Side-chain replacements in a minibinder against a mussel C1q domain

A lone tryptophan sits on a strand of the target, a C1q domain-containing protein from Mytilus edulis. Beside it runs a largely hydrophobic strand whose backbone is available for pairing with a 79-residue minibinder. Every structure and outcome described here comes from computation, and none from measurement.

Target sequence: MDTKDKDLHRSVAALSIRVLNVENIVSNIKNKPDRKIISIYAGIDGPIHANKKFNFGDGGGYYVMNFPGQILGISLVSLRTNTNHIEVWITVNNKLISYAILLNSGVTHTYHNYRTPPPIQVKAGDLISFISMSDNSTCINTLVSAVIELFL

Starting binder: MTPEEMREAFREAFKKFSKGADFALMYSDEDGNLFMLTSDGTTFELSPDDPDIVTVTTPDGTVVQMSREAFMALMDAAA

Backbone model:
């Protein structure tokens, strides 16, 4: 009597279907363009002035794109913002992108993930910067970050 | 109305609305229309071709047009 053999054949068939499905998923992953998510960060430690660039970790005001990609969103944190709002713009190759995030006075953090308006398209070699368009005399430890999808 | 004048009008409105919104996103499209999306999901639009009218879209998609004067008064009342 082959009752255990029938159960084994059914189990093997089910596993074979699952293996084929996994192989198809893996093939689809291998055929997709390589995408990677990174974050970039720039800061100003003390009071903020209009037209001041945020500093990246090397002390410079720019981040250089190694790959094409899109800026998916921006976040902003700042402390002791009581004297004014904080207004931050993104530049690409020293041109202002017409997107500005405004953080109200007394608020410590915010973010925006671009959908409307859409993600900002960028090319390899583009210079990214963050620039303040407001004065805030009491704020400290302001950090801007952007989430970028790279198209490898 | 110039892009700078439009942005300054929306900065002034944002300052008046400050107690009702923690943040806003301000952005322009290719036609020069200026938008402000506040943290509650409301969108305000100002067109350079009709700068005396503000279009307001609530989070549920309801669209209302009002004069810029009425808009500024609304922002004051929301404070």
């Amino acid at each position: 009597m082959d009752t255990k053999d029938k159960d084994l054949h059914r189990s093997v068939a089910a596993l074979s279907i699952r293996v084929l499905n996994v192989e198809n998923i893996v093939s689809n992953i291998k055929n997709k363009p390589d995408r990677k998510i990174i974050s970039i960060y720039a800061g100003i430690d003390g009071p903020i002035h209009a037209n001041k660039k945020f500093n990246f970790g090397d002390g410079g005001g720019y981040y250089v794109m190694n790959f094409p990609g899109q800026i998916l969103g921006i976040s902003l944190v700042s402390l002791r913002t009581n004297t004014n709002h904080i207004e931050v713009w993104i530049t690409v190759n020293n041109k202002l992108i017409s997107y500005a995030i405004l953080l109200n006075s007394g608020v410590t953090h915010t973010y925006h993930n671009y959908r409307t308006p859409p993600p900002i398209q960028v090319k390899a070699g583009d210079l990214i910067s963050f620039i303040s368009m407001s004065d805030n005399s009491t704020c400290i430890n302001t950090l801007v970050s952007a989430v970028i999808e790279l198209f490898l | 109305m110039t892009p700078e004048e439009m942005r300054e009008a929306f900065r002034e409105a944002f300052k008046k609305f400050s107690k009702g919104a923690d943040f806003a996103l301000m952005y322009s499209d290719e036609d020069g229309n200026l938008f402000m999306l506040t943290s509650d999901g409301t969108t305000f639009e100002l067109s350079p071709d009709d700068p005396d009218i503000v279009t307001v879209t609530t989070p549920d998609g309801t669209v209302v047009q009002m004069s810029r004067e009425a808009f500024m008064a609304l922002m004051d009342a929301a404070a």

The binder's first strand and the loop before it form backbone hydrogen bonds with target S98, A100, L102 and N104, while its first helix lies across target H85, E87 and W89. Each variant carries one or two replacements in the binder and is compared with the template, the best design so far.

The first variant, L to D at position 37, ranks better and becomes the template. On the binder's second strand, the leucine only grazes target H112, and the aspartate only grazes target T116. A backbone hydrogen bond to target N104 also shifts from binder S18 to F17. These small changes do not clearly explain the gain.

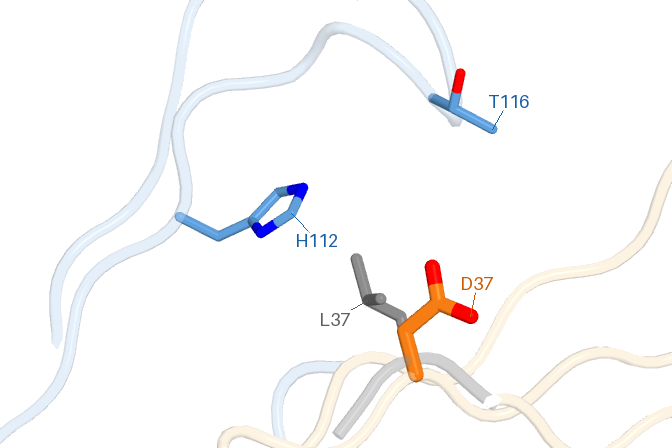
L to D at position 37 beside target H112 and T116, with the old side chain gray, the new one orange and target residues blue. Only one of the repeated predictions is pictured each time, with dashes for its possible hydrogen bonds; the text goes by what most predictions agree on, which may be fewer bonds.

Combining R to V at position 7 with D to T at position 22 is expected to hurt greatly. In the template, helix residue R7 rests on target W89, while loop residue D22 pairs its backbone with target N104 and touches V107. The variant cannot be placed reliably on the target, and this comparison does not separate the two replacements.

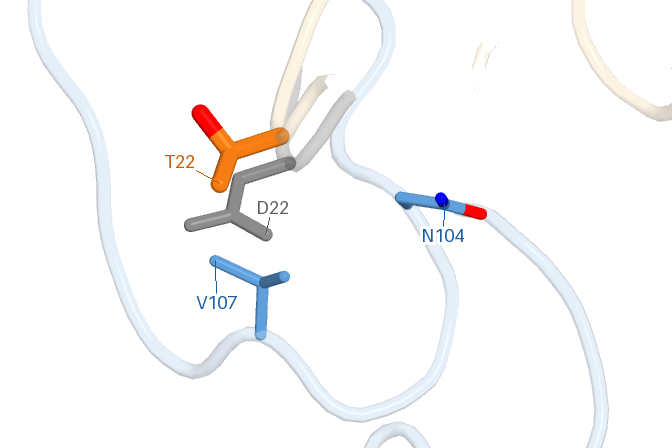
D to T at position 22, with target N104 and V107.

A to V at position 9, together with A to V at position 21, ranks higher, and both are carried forward. Helix position 9 has no lasting target contact, and loop position 21 keeps its backbone hydrogen bond to target N104. Nearby, binder D22 and F23 gain contact with target Y111, while binder L25 loses target H112 and binder Y27 loses target T116. A branched residue may settle the loop, but neither valine can be credited alone.

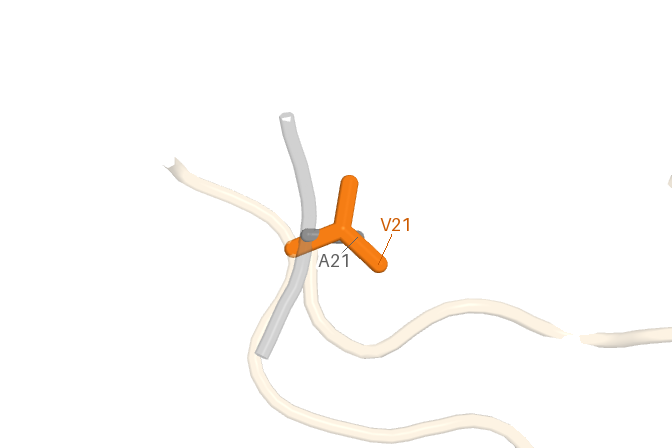
A to V at position 21, with no target residue near enough to draw.

A to V at position 24 is expected to reduce affinity. This first-strand residue keeps its backbone pairing with target L102, and the valine adds packing against that leucine. Extra contact is not always a benefit, and the space may simply suit a small side chain.

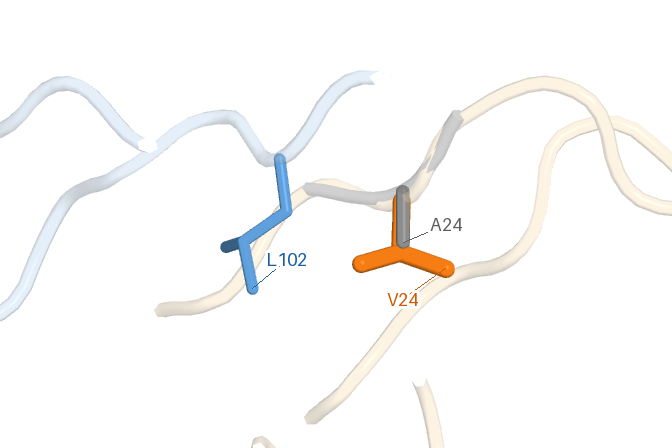
A to V at position 24, with target L102.

With R to V at position 7 and V to I at position 56, the design ranks better, and both enter the template. Binder V7 gives up the arginine's hydrogen bond to target S98 but still lies against W89, a reasonable partner for a compact hydrophobic group. Position 56, on the fourth strand, makes no persistent target contact. Either replacement could supply the gain, but the result suggests that threonine at binder position 22 caused the earlier loss.

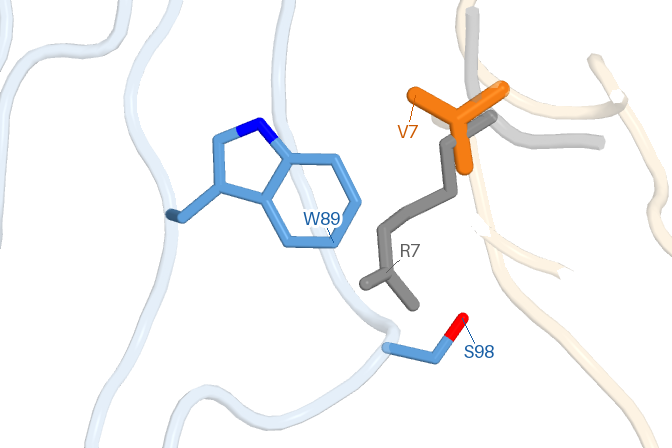
R to V at position 7, with target W89 and S98.

M to W at position 26 ranks lower. The methionine reaches from the first strand to target W89 and L102. Tryptophan keeps those contacts and the backbone bond to target A100, and adds packing on E87 and A100. The rigid ring probably fits this space less comfortably than a flexible chain.

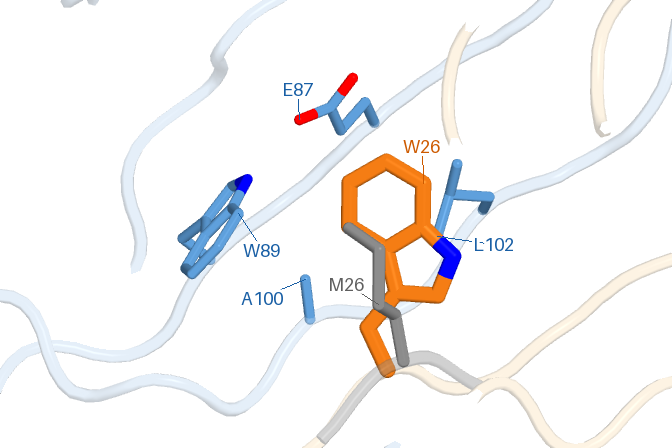
M to W at position 26, with target E87, W89, A100 and L102.

The pairing of R to D at position 11 with T to Q at position 38 is expected to reduce affinity sharply. Helix residue R11 forms a salt bridge with target E87, whereas aspartate puts a negative charge beside that glutamate. Binder D37 also loses the contact it has by now made with target R115. Since second-strand position 38 has no regular target partner, charge repulsion is the likelier cause.

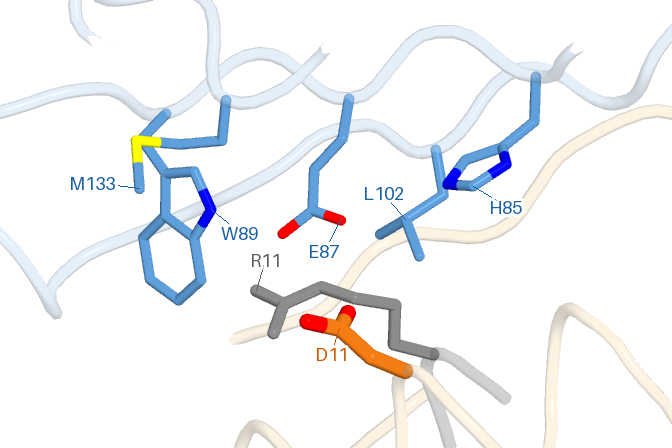
R to D at position 11, with target residues including H85, E87 and W89.

F to M at position 23 plus M to T at position 26 ranks far worse. These first-strand residues cover separate target patches, with F23 on L103, T110 and Y111, and M26 on W89 and L102. No dependable bound arrangement emerges, perhaps because both patches lose hydrophobic cover at once.

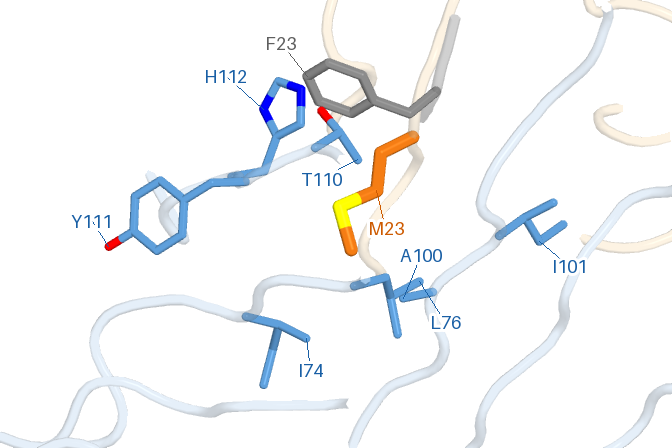
F to M at position 23, with target residues including I101, T110 and Y111.

A variant with F to I at position 23 and A to E at position 24 ranks much lower. It removes the aromatic ring and puts a charge beside hydrophobic target L102, where even valine is unfavorable. Either could be costly, and the variant's placement is too uncertain to say which.

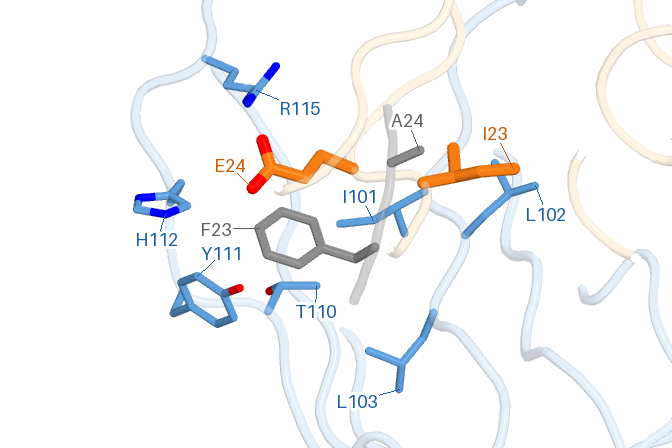
F to I at position 23 and A to E at position 24, overlaid on the template's pose near target L102, L103, T110 and Y111.

On its own, L to R at position 25 is expected to hurt badly. This first-strand leucine nestles against target I101, R115 and P117. Arginine would bring a positive charge into a mostly nonpolar spot next to another arginine, which may be why no convincing complex is predicted.

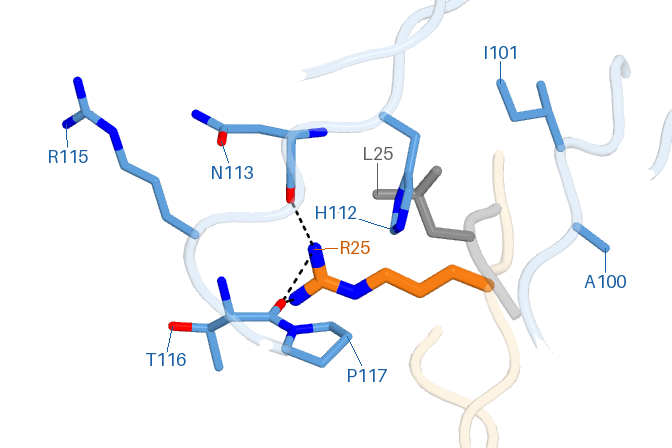
L to R at position 25, with target residues including I101, R115 and P117.

F to M at position 14 ranks far lower. From the helix, the phenylalanine spans target H85, L102, L103 and N104, while methionine reaches only L102 and N104. Hydrophobic character alone seems insufficient here without the breadth of the ring.

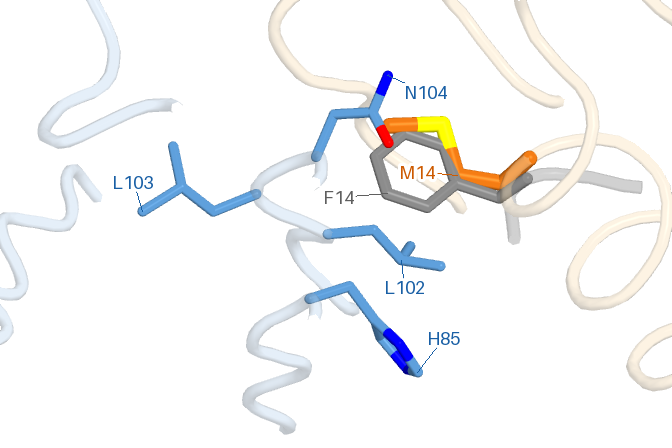
F to M at position 14, with target H85, L102, L103 and N104.

Making V to I at position 9 alongside F to N at position 23 is expected to reduce affinity greatly. Position 9 still has no stable target contact. The asparagine hydrogen-bonds to target T110 but loses L103 and Y111, while binder D22 loses target Y111 and binder Y27 loses target P118. A new polar bond apparently cannot repay the lost packing.

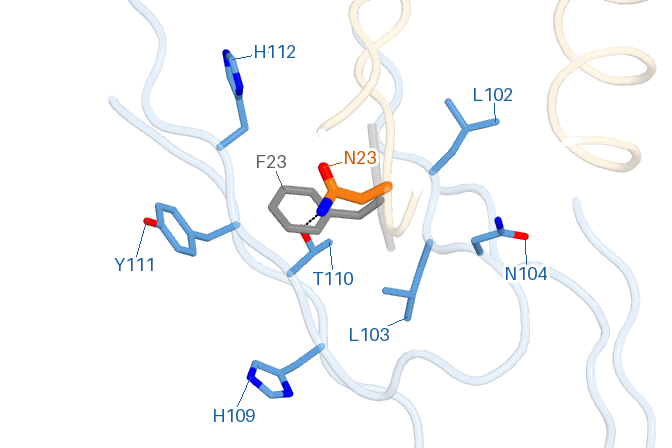
F to N at position 23, with target residues including L103, T110 and Y111.

F to Q at position 23 with S to N at position 39 ranks much worse. Glutamine keeps target L103 and T110 but not Y111, and loop position 39 loses its faint contact with target Y111 and H112. Binder D22 and Y27 again let go of target Y111 and P118, respectively. The repeated pattern points toward the missing ring.

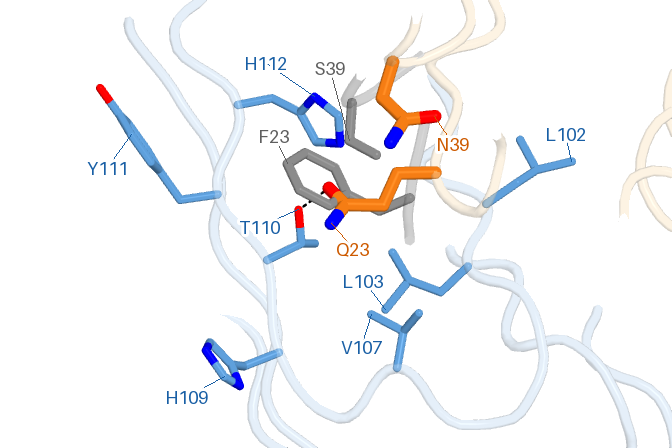
F to Q at position 23 and S to N at position 39, with target residues including L103, T110, Y111 and H112.

L to F at position 25 leaves the ranking about the same, so leucine stays. The ring retains target I101 and P117 and trades R115 for Y99 and N113. Set beside the arginine result, this suggests that the site wants a nonpolar residue but allows some variation in size.

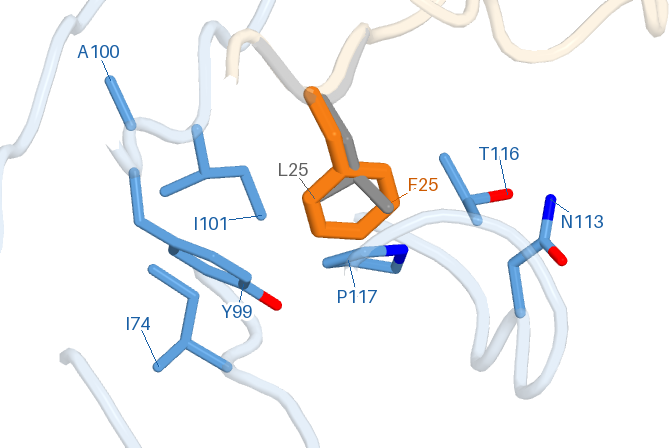
L to F at position 25, with target residues including Y99, I101, N113 and P117.

V to N at position 21 is expected to make little difference, and the template keeps valine. The hydrogen bond to target N104 persists, plausibly because it uses the binder's backbone. Binder T43 gains a hydrogen bond to target R115 without evident benefit.

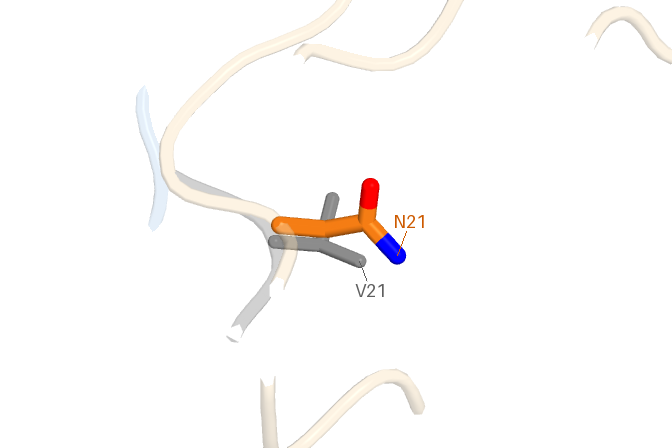
V to N at position 21, with no target residue close enough to show.

D to E at position 37 ranks about level and is not kept. The aspartate lies against target R115, whereas the longer glutamate only brushes Y114 and R115. Both hold a negative charge near the arginine, which may matter more than exact packing.

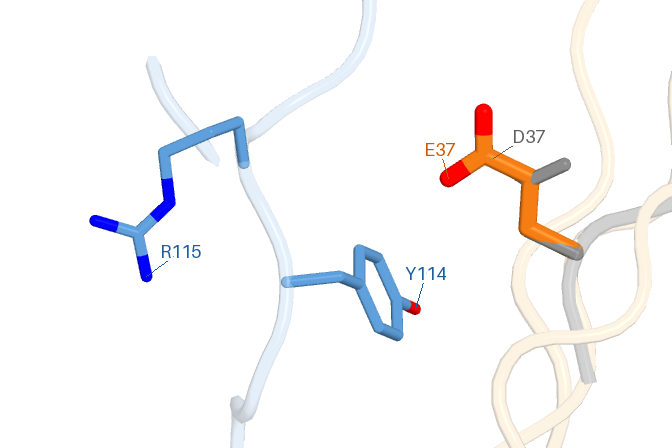
D to E at position 37, with target Y114 and R115.

F to P at position 23, joined by S to D at position 39, is expected to hurt severely. Proline removes the aromatic ring and a backbone NH at the start of the pairing strand, while aspartate adds charge where the serine skims target Y111 and H112. The proline is the more plausible culprit, though the prediction offers no trustworthy pose to check.

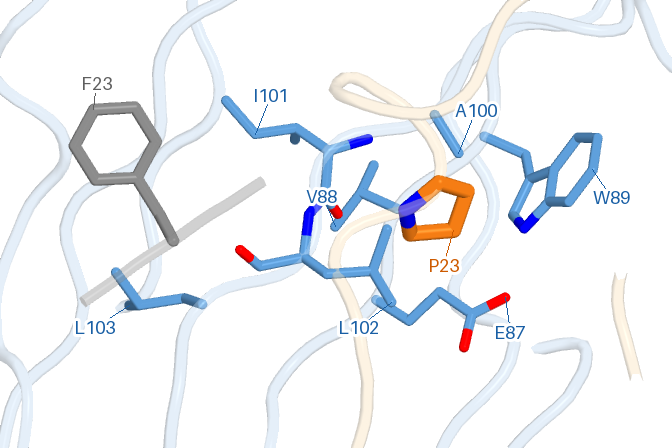
F to P at position 23, overlaid on the template's pose near target I101, L102 and L103.

The best design overall ranks far better than the start. It carries R to V at position 7, A to V at positions 9 and 21, L to D at position 37 and V to I at position 56, and its interface is predicted with confidence.

Final binder: MTPEEMVEVFREAFKKFSKGVDFALMYSDEDGNLFMDTSDGTTFELSPDDPDIVTITTPDGTVVQMSREAFMALMDAAA

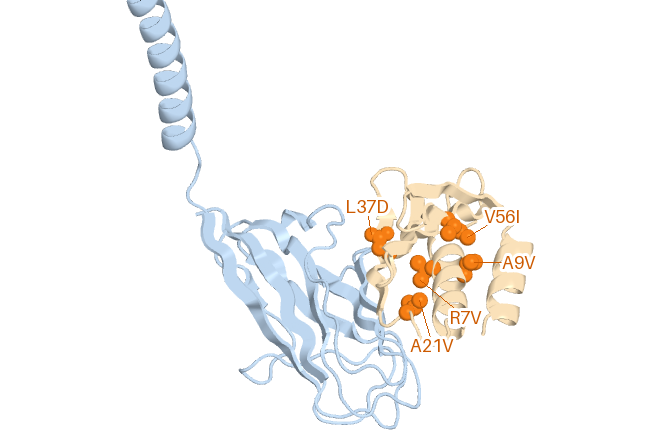
The final complex, with the target pale blue, the binder pale orange and side chains that differ from the start as orange spheres.

The predictions favor a binder whose positions 22, 24, 26 and 28 pair backbone to backbone with target N104, L102, A100 and S98. Along that stretch they prefer aspartate at 22 and phenylalanine at 23 against target Y111, a small alanine at 24, leucine or phenylalanine at 25, and flexible methionine at 26. From the helix, they favor phenylalanine at 14 and a positive charge at 11 facing target E87, and they accept valine at 7 on target W89. Either acidic residue suits position 37, near target R115. They disfavor a negative charge at 11, arginine at 25, added bulk at 24 or 26, and loss of the ring at 14 or 23.